Scientist: The target is a PepSY domain-containing protein with this sequence: MTIALVGALALTAHGAFAQDAAKPAKALTSAEVSSMLTAKGYTKVHDIKFEHGVWTADARSGDGKDVDVRIDPTTGRVYGDQTTSKMSEADIRAALSTKGYSKVHDLKFEDGLWKADAEQSGGQKVDLHVDPEDGHVVSVDND

The starting design is a 63-residue minibinder: EDEVLRRLKSYLSKYDAPYMSLEERQEVIERALFQMIASGLLSSSSFNEYFDKGMEIFEKMEQ

Predicted starting complex, target first:
Amino acid sequence: MTIALVGALALTAHGAFAQDAAKPAKALTSAEVSSMLTAKGYTKVHDIKFEHGVWTADARSGDGKDVDVRIDPTTGRVYGDQTTSKMSEADIRAALSTKGYSKVHDLKFEDGLWKADAEQSGGQKVDLHVDPEDGHVVSVDND
Amino acid sequence: EDEVLRRLKSYLSKYDAPYMSLEERQEVIERALFQMIASGLLSSSSFNEYFDKGMEIFEKMEQ
Repeated sequence: MTIALVGALALTAHGAFAQDAAKPAKALTSAEVSSMLTAKGYTKVHDIKFEHGVWTADARSGDGKDVDVRIDPTTGRVYGDQTTSKMSEADIRAALSTKGYSKVHDLKFEDGLWKADAEQSGGQKVDLHVDPEDGHVVSVDND
Repeated sequence: EDEVLRRLKSYLSKYDAPYMSLEERQEVIERALFQMIASGLLSSSSFNEYFDKGMEIFEKMEQ
């Protein structure tokens, strides 16, 4: 996908938002999410919805428990309601500050992801989902 | 807003809705909306609104 790589680089002049945003042109469709969850051992996958820059789904884990999951639309990484965070609220604030976000507020850990309201370096108000293991931004959605 | 809907109608008009499964319709709409999000025309928060509008467009093609 040579064109996609060049396109991502070409967006850096205006595209600080695009570098942190999910890369939705290559996003998994709902059918692909269903197939991927099934391949990972989930069953009874249903209610697949795209909300705030991530896929959400209801499913049954391999141990028979009903679970809610969030899925990164670009990588397919699955975040569950049993996911815990290795990063504290302060760690997430620091990671976001390093990436150029400001005025971070309403920061909370929910459904396996950190959620926050913030401003990008140009002042654009955004909603964020942040990975609890390494602090990378999973999705950026215009407020 | 009107630009998103106009583009969606134009994109979907090339498909033959009566011969498409539900999954095929959903996939076509989803890919169109993701392209619009990637181009900055559509916000992720509006995805479901325009998904529903896309399904309505396909339903009207059956009439």

Where do they meet?

Colleague: All structures and binding effects here are computed, not measured in a laboratory. On the binder's second helix, F34 rests against the target's A27, F50 and W55. Binder E30 lies against W55 and hydrogen-bonds to target S30, while binder R31 touches target T29 and forms a salt bridge with E32. From the third helix, F47 and N48 meet target F50.

Scientist: Would E30R with F34R, both in the second helix, tighten or loosen the grip?

Colleague: Loosen it greatly, the prediction says, leaving no reliable pose. Arginine cannot accept hydrogen bonds as E30 does, and R34 would bring charge into an aromatic patch. Either could be responsible.

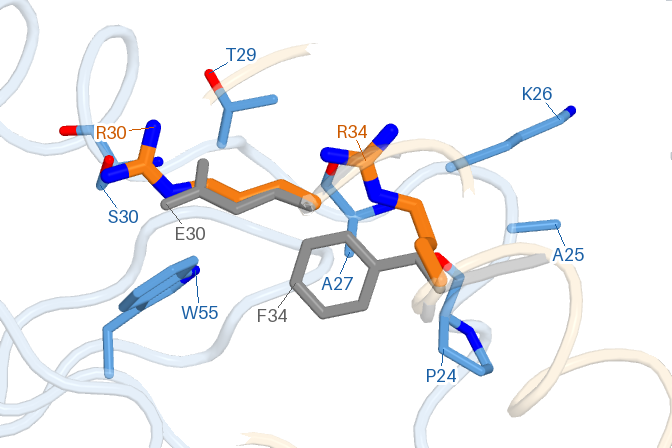
E30R and F34R overlaid on the earlier pose near target A27, S30 and W55, with old side chains gray, new ones orange and target residues blue. Dashes in these pictures mark polar contacts in a single prediction; the description keeps to bonds found in a majority of the models.

Scientist: Would a mutant with E23A, R31L and F34P beat the best design so far?

Colleague: It is predicted to fall far short, with no convincing placement. E23's contact with target A31 is at stake, leucine cannot keep the salt bridge to target E32, and proline both removes the ring at 34 and tends to break helices.

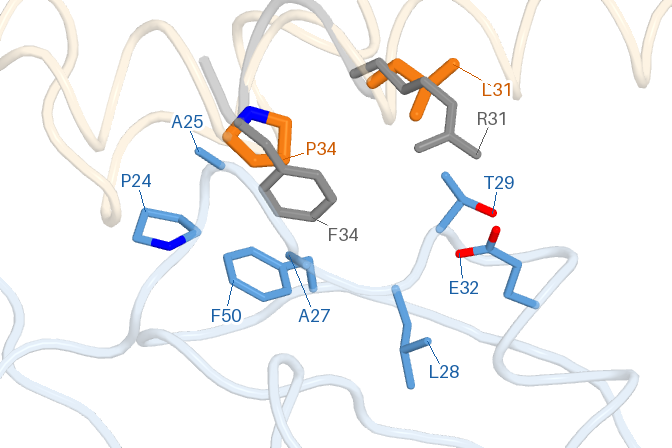
F34P and R31L overlaid on the earlier pose near target A27, T29, E32 and F50.

Scientist: Is E23D with F47M a gain, a loss or neutral?

Colleague: A predicted loss. The shorter aspartate no longer reaches target A31. Methionine still touches target F50, though it may fit less well than a ring.

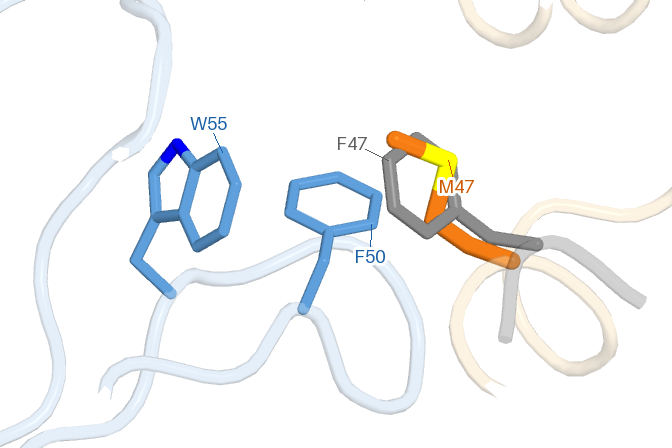
F47M beside target F50 and W55.

Scientist: How do Q26Y, I37V and S45F affect complex formation?

Colleague: It is predicted to be disfavoured. The pose shifts, and position 45 trades a backbone hydrogen bond to target D141 for contact with H52. Binder S44 gains a bond to the backbone of target G53, apparently too little compensation. Position 26 still grazes target S30, and 37 still meets P24.

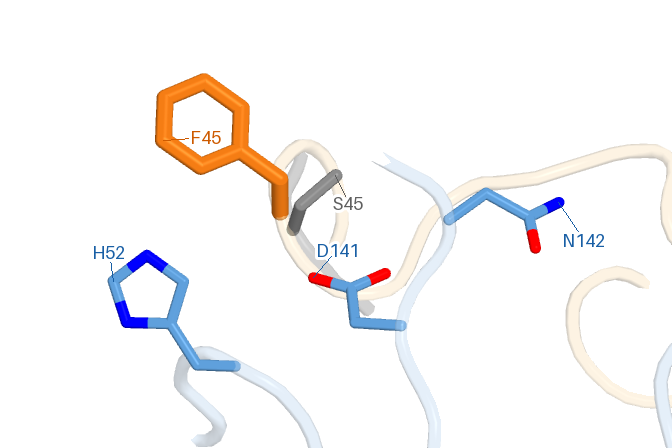
S45F near target H52, D141 and N142.

Scientist: Are E27A and S44N bad news for binding?

Colleague: No, good news in the prediction, and we carry both forward. At the start of the third helix, S44 only brushed the target. The longer asparagine settles against target F50 and G53 and hydrogen-bonds to the backbone of V140. That plausibly explains the gain, though alanine at 27, still skimming target T29, may help by favouring a helix.

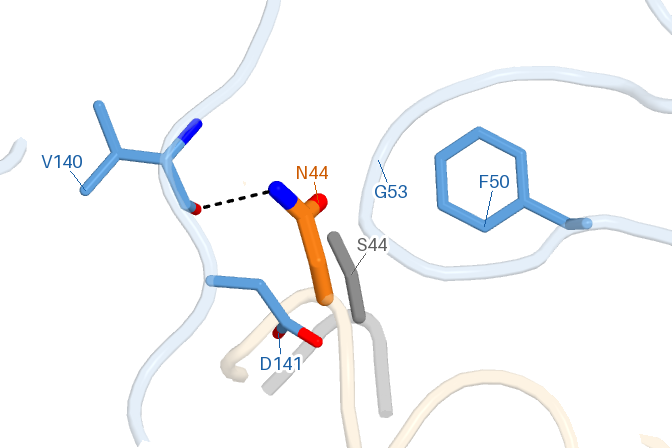
S44N among target F50, G53, V140 and D141.

Scientist: Would E1S, at the binder's tip, and V28A, in the second helix, tighten or loosen the grip?

Colleague: They are predicted to tighten it, so both stay. Neither position makes a lasting target contact, before or after. Binder F34 picks up target P24 while binder F47 loses touch with W55, which doesn't clearly explain the improvement.

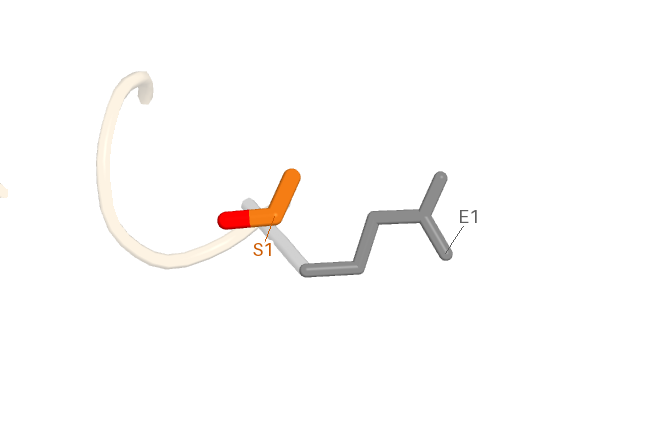
E1S, with no target residue near enough to draw.

Scientist: Would E30K with F34V beat the best design so far?

Colleague: Probably not; it is predicted to be far weaker, with no dependable pose. Lysine cannot accept hydrogen bonds from target S30. Valine is hydrophobic, but probably too small to span target P24, A27, F50 and W55 as F34 does.

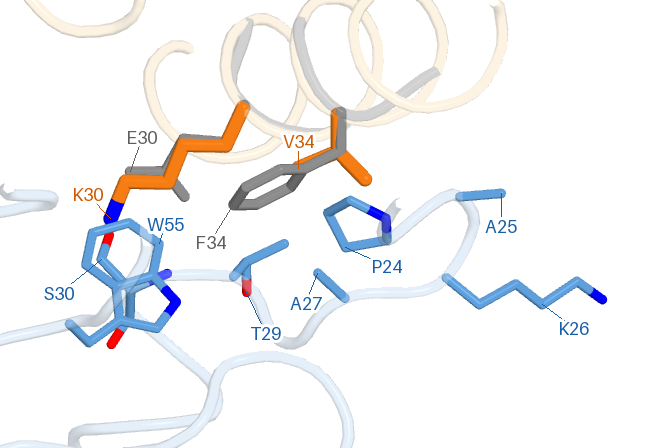
E30K and F34V overlaid on the earlier pose near target P24, A27, S30 and W55.

Scientist: Gain, loss or neutral for A27T, E30N and F47V?

Colleague: A large predicted loss, and the binder finds no settled position. Its A27 now sits against target T29, where a branched side chain may fit poorly. Asparagine at 30 is polar but may not reach target S30, and valine offers target F50 less surface. Their shares can't be separated.

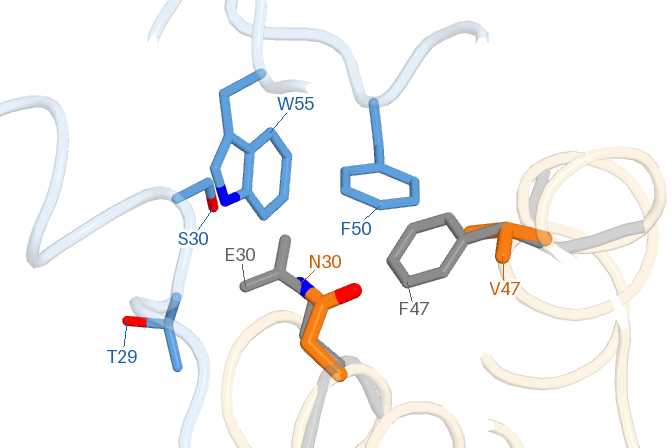
E30N and F47V overlaid on the earlier pose near target T29, S30, F50 and W55.

Scientist: What do I37W and F47M do to complex formation?

Colleague: It is predicted to be strongly disfavoured, with the placement left uncertain. Tryptophan may be too bulky where I37 meets target P24. F47M, which removes the ring beside target F50, has now appeared in two weaker mutants, but never alone.

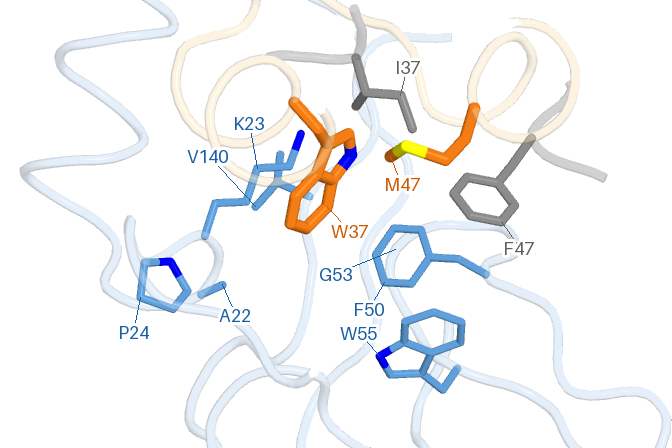
I37W and F47M near target P24, F50 and W55.

Scientist: Are A17P, in a loop, and E59K, in the third helix, bad news?

Colleague: Neither good nor bad, as predicted, so we keep the previous design. Both positions stay clear of the target. Binder A38 loses contact with target A25, at little apparent cost.

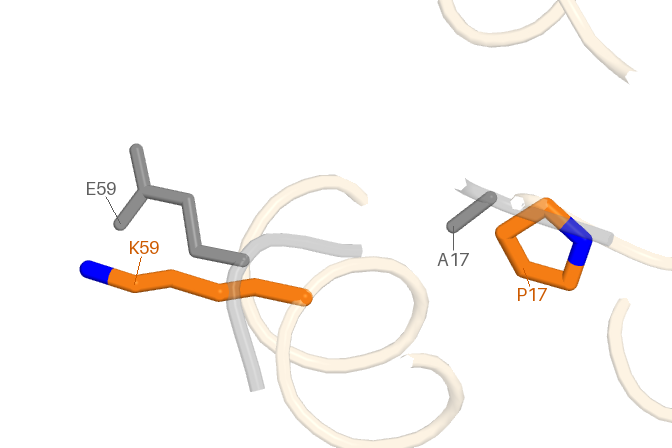
A17P and E59K, with no target residue close enough to show.

Scientist: Would Q26F with A27G, neighbours in the second helix, tighten or loosen the grip?

Colleague: Loosen it considerably, by the prediction. Phenylalanine only grazes target S30, as glutamine did, and glycine gives up most of the contact with target T29. Binder R31 also loses T29, while F34 and I37 lose target P24. Glycine's flexibility may unsettle the helix.

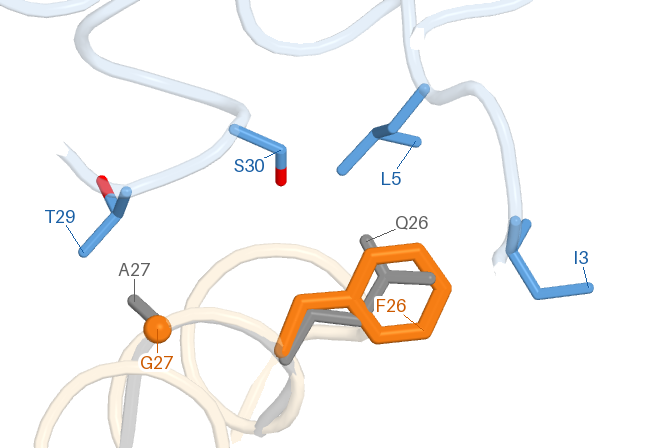
Q26F and A27G near target T29 and S30, with the old binder overlaid on the new pose.

Scientist: Would A27V with F34Y beat the best design so far?

Colleague: No, it is expected to fall well short, and no trustworthy pose emerges. Tyrosine keeps the ring, but its hydroxyl may find no room or partner near target F50 and W55. Valine could also crowd target T29, so tyrosine isn't necessarily the cause.

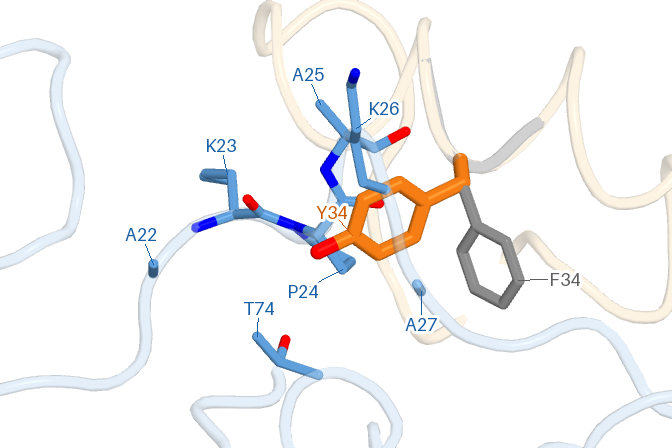
F34Y overlaid on the earlier pose near target P24, A25 and A27.

Scientist: How would you label R31Q, A38V and N44G: gain, loss or neutral?

Colleague: A heavy predicted loss, without a credible pose. Glycine removes the side chain that met target F50, G53 and V140. Glutamine takes away the positive charge beside target T29, and valine adds bulk where A38 sat against target P24 and A25.

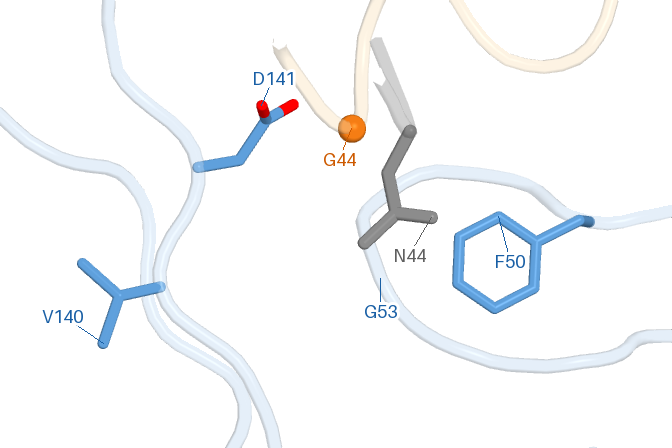
N44G near target F50, G53, V140 and D141.

Scientist: What happens to complex formation with F34A and S45K?

Colleague: It is predicted to be much less favourable, with no clear binding position. Alanine would leave a gap over target F50 and W55. S45 bonded to target D141 through its backbone, which lysine could in principle still do, so I suspect the missing ring more.

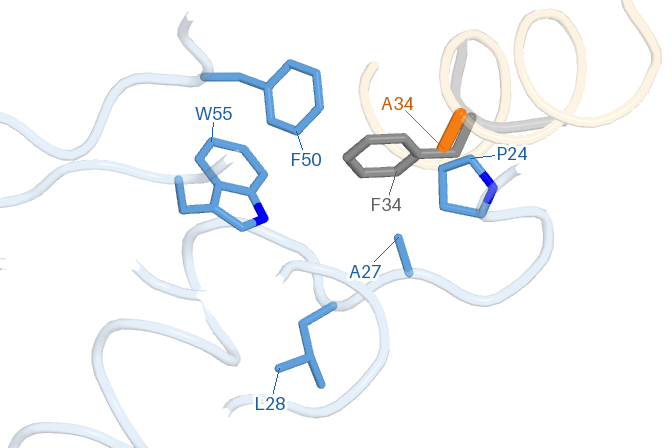
F34A overlaid on the earlier pose near target P24, A27, F50 and W55.

Scientist: Are S1E, K14Q and N44S bad news?

Colleague: Yes, very bad news for predicted binding. Loop positions 1 and 14 have no stable target contacts either way. Serine at 44 hydrogen-bonds to target D141 but loses asparagine's fit against F50 and G53 and its bond to V140. That suggests hydrogen bonds alone aren't enough here, although S1E also undoes part of an earlier improvement.

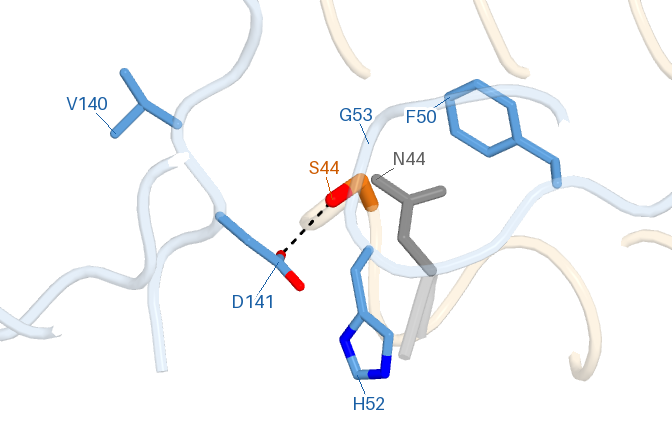
N44S near target F50, G53, V140 and D141.

Scientist: Would E30S with I37Q tighten or loosen the grip?

Colleague: The prediction is a much looser grip, with no well-defined pose. Serine probably lacks glutamate's reach toward target S30 and W55, and glutamine puts a polar group against the nonpolar ring of target P24.

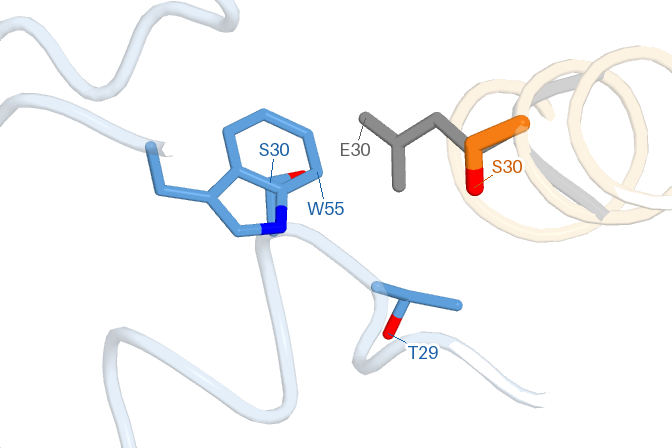
E30S overlaid on the earlier pose near target T29, S30 and W55.

Scientist: Would R6V, A17P and S43Q beat the best design so far?

Colleague: Most likely, yes; predicted binding improves, and all three are kept. In the loop before the third helix, S43 had no steady partner, whereas the longer glutamine hydrogen-bonds to target N142. Binder N44 adds contact with target D141, and binder F47 regains W55. V6, in the first helix, and P17 stay off the target, and A17P was in a neutral mutant earlier. Q43 is thus the likeliest contributor, though it isn't isolated.

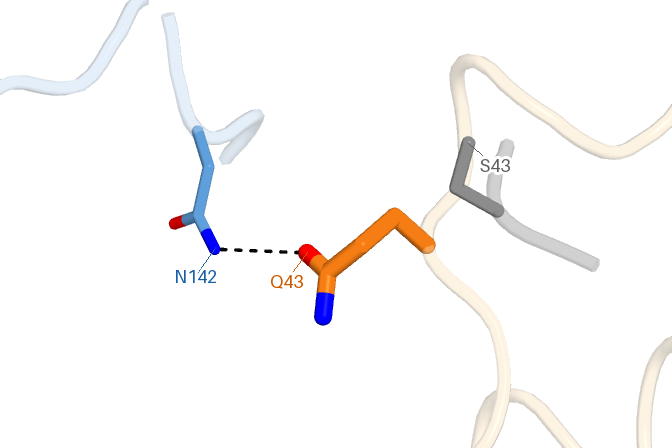
S43Q beside target N142.

Scientist: Which design is best overall?

Colleague: That one, carrying E1S, R6V, A17P, E27A, V28A, S43Q and S44N. It is predicted to bind far better than the start, with a confidently modelled interface. Its sequence is: SDEVLVRLKSYLSKYDPPYMSLEERQAAIERALFQMIASGLLQNSSFNEYFDKGMEIFEKMEQ

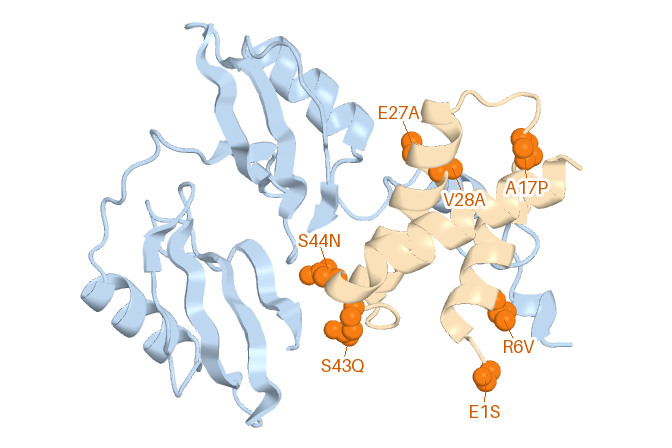
The final complex, with the target pale blue, the binder pale orange and side chains that differ from the start as orange spheres.

Scientist: So what does this target want from a binder?

Colleague: The predictions favour phenylalanines at binder 34 and 47, covering target F50 and W55, and glutamate at 30, hydrogen-bonding to target S30. Along that same helix they favour E23 against target A31, a small alanine at 27 against T29, and R31 paired with E32.

Further along, they favour amides with some reach: Q43 to target N142, N44 against F50 and G53 while bonding to D141 in the final model, and N48 to the backbone of F50.

They argue against replacing E30 or either phenylalanine, shortening N44, putting glycine or branched residues at 27, and placing very bulky or polar residues at 37. Every mutant combined substitutions, so each of these preferences is an inference.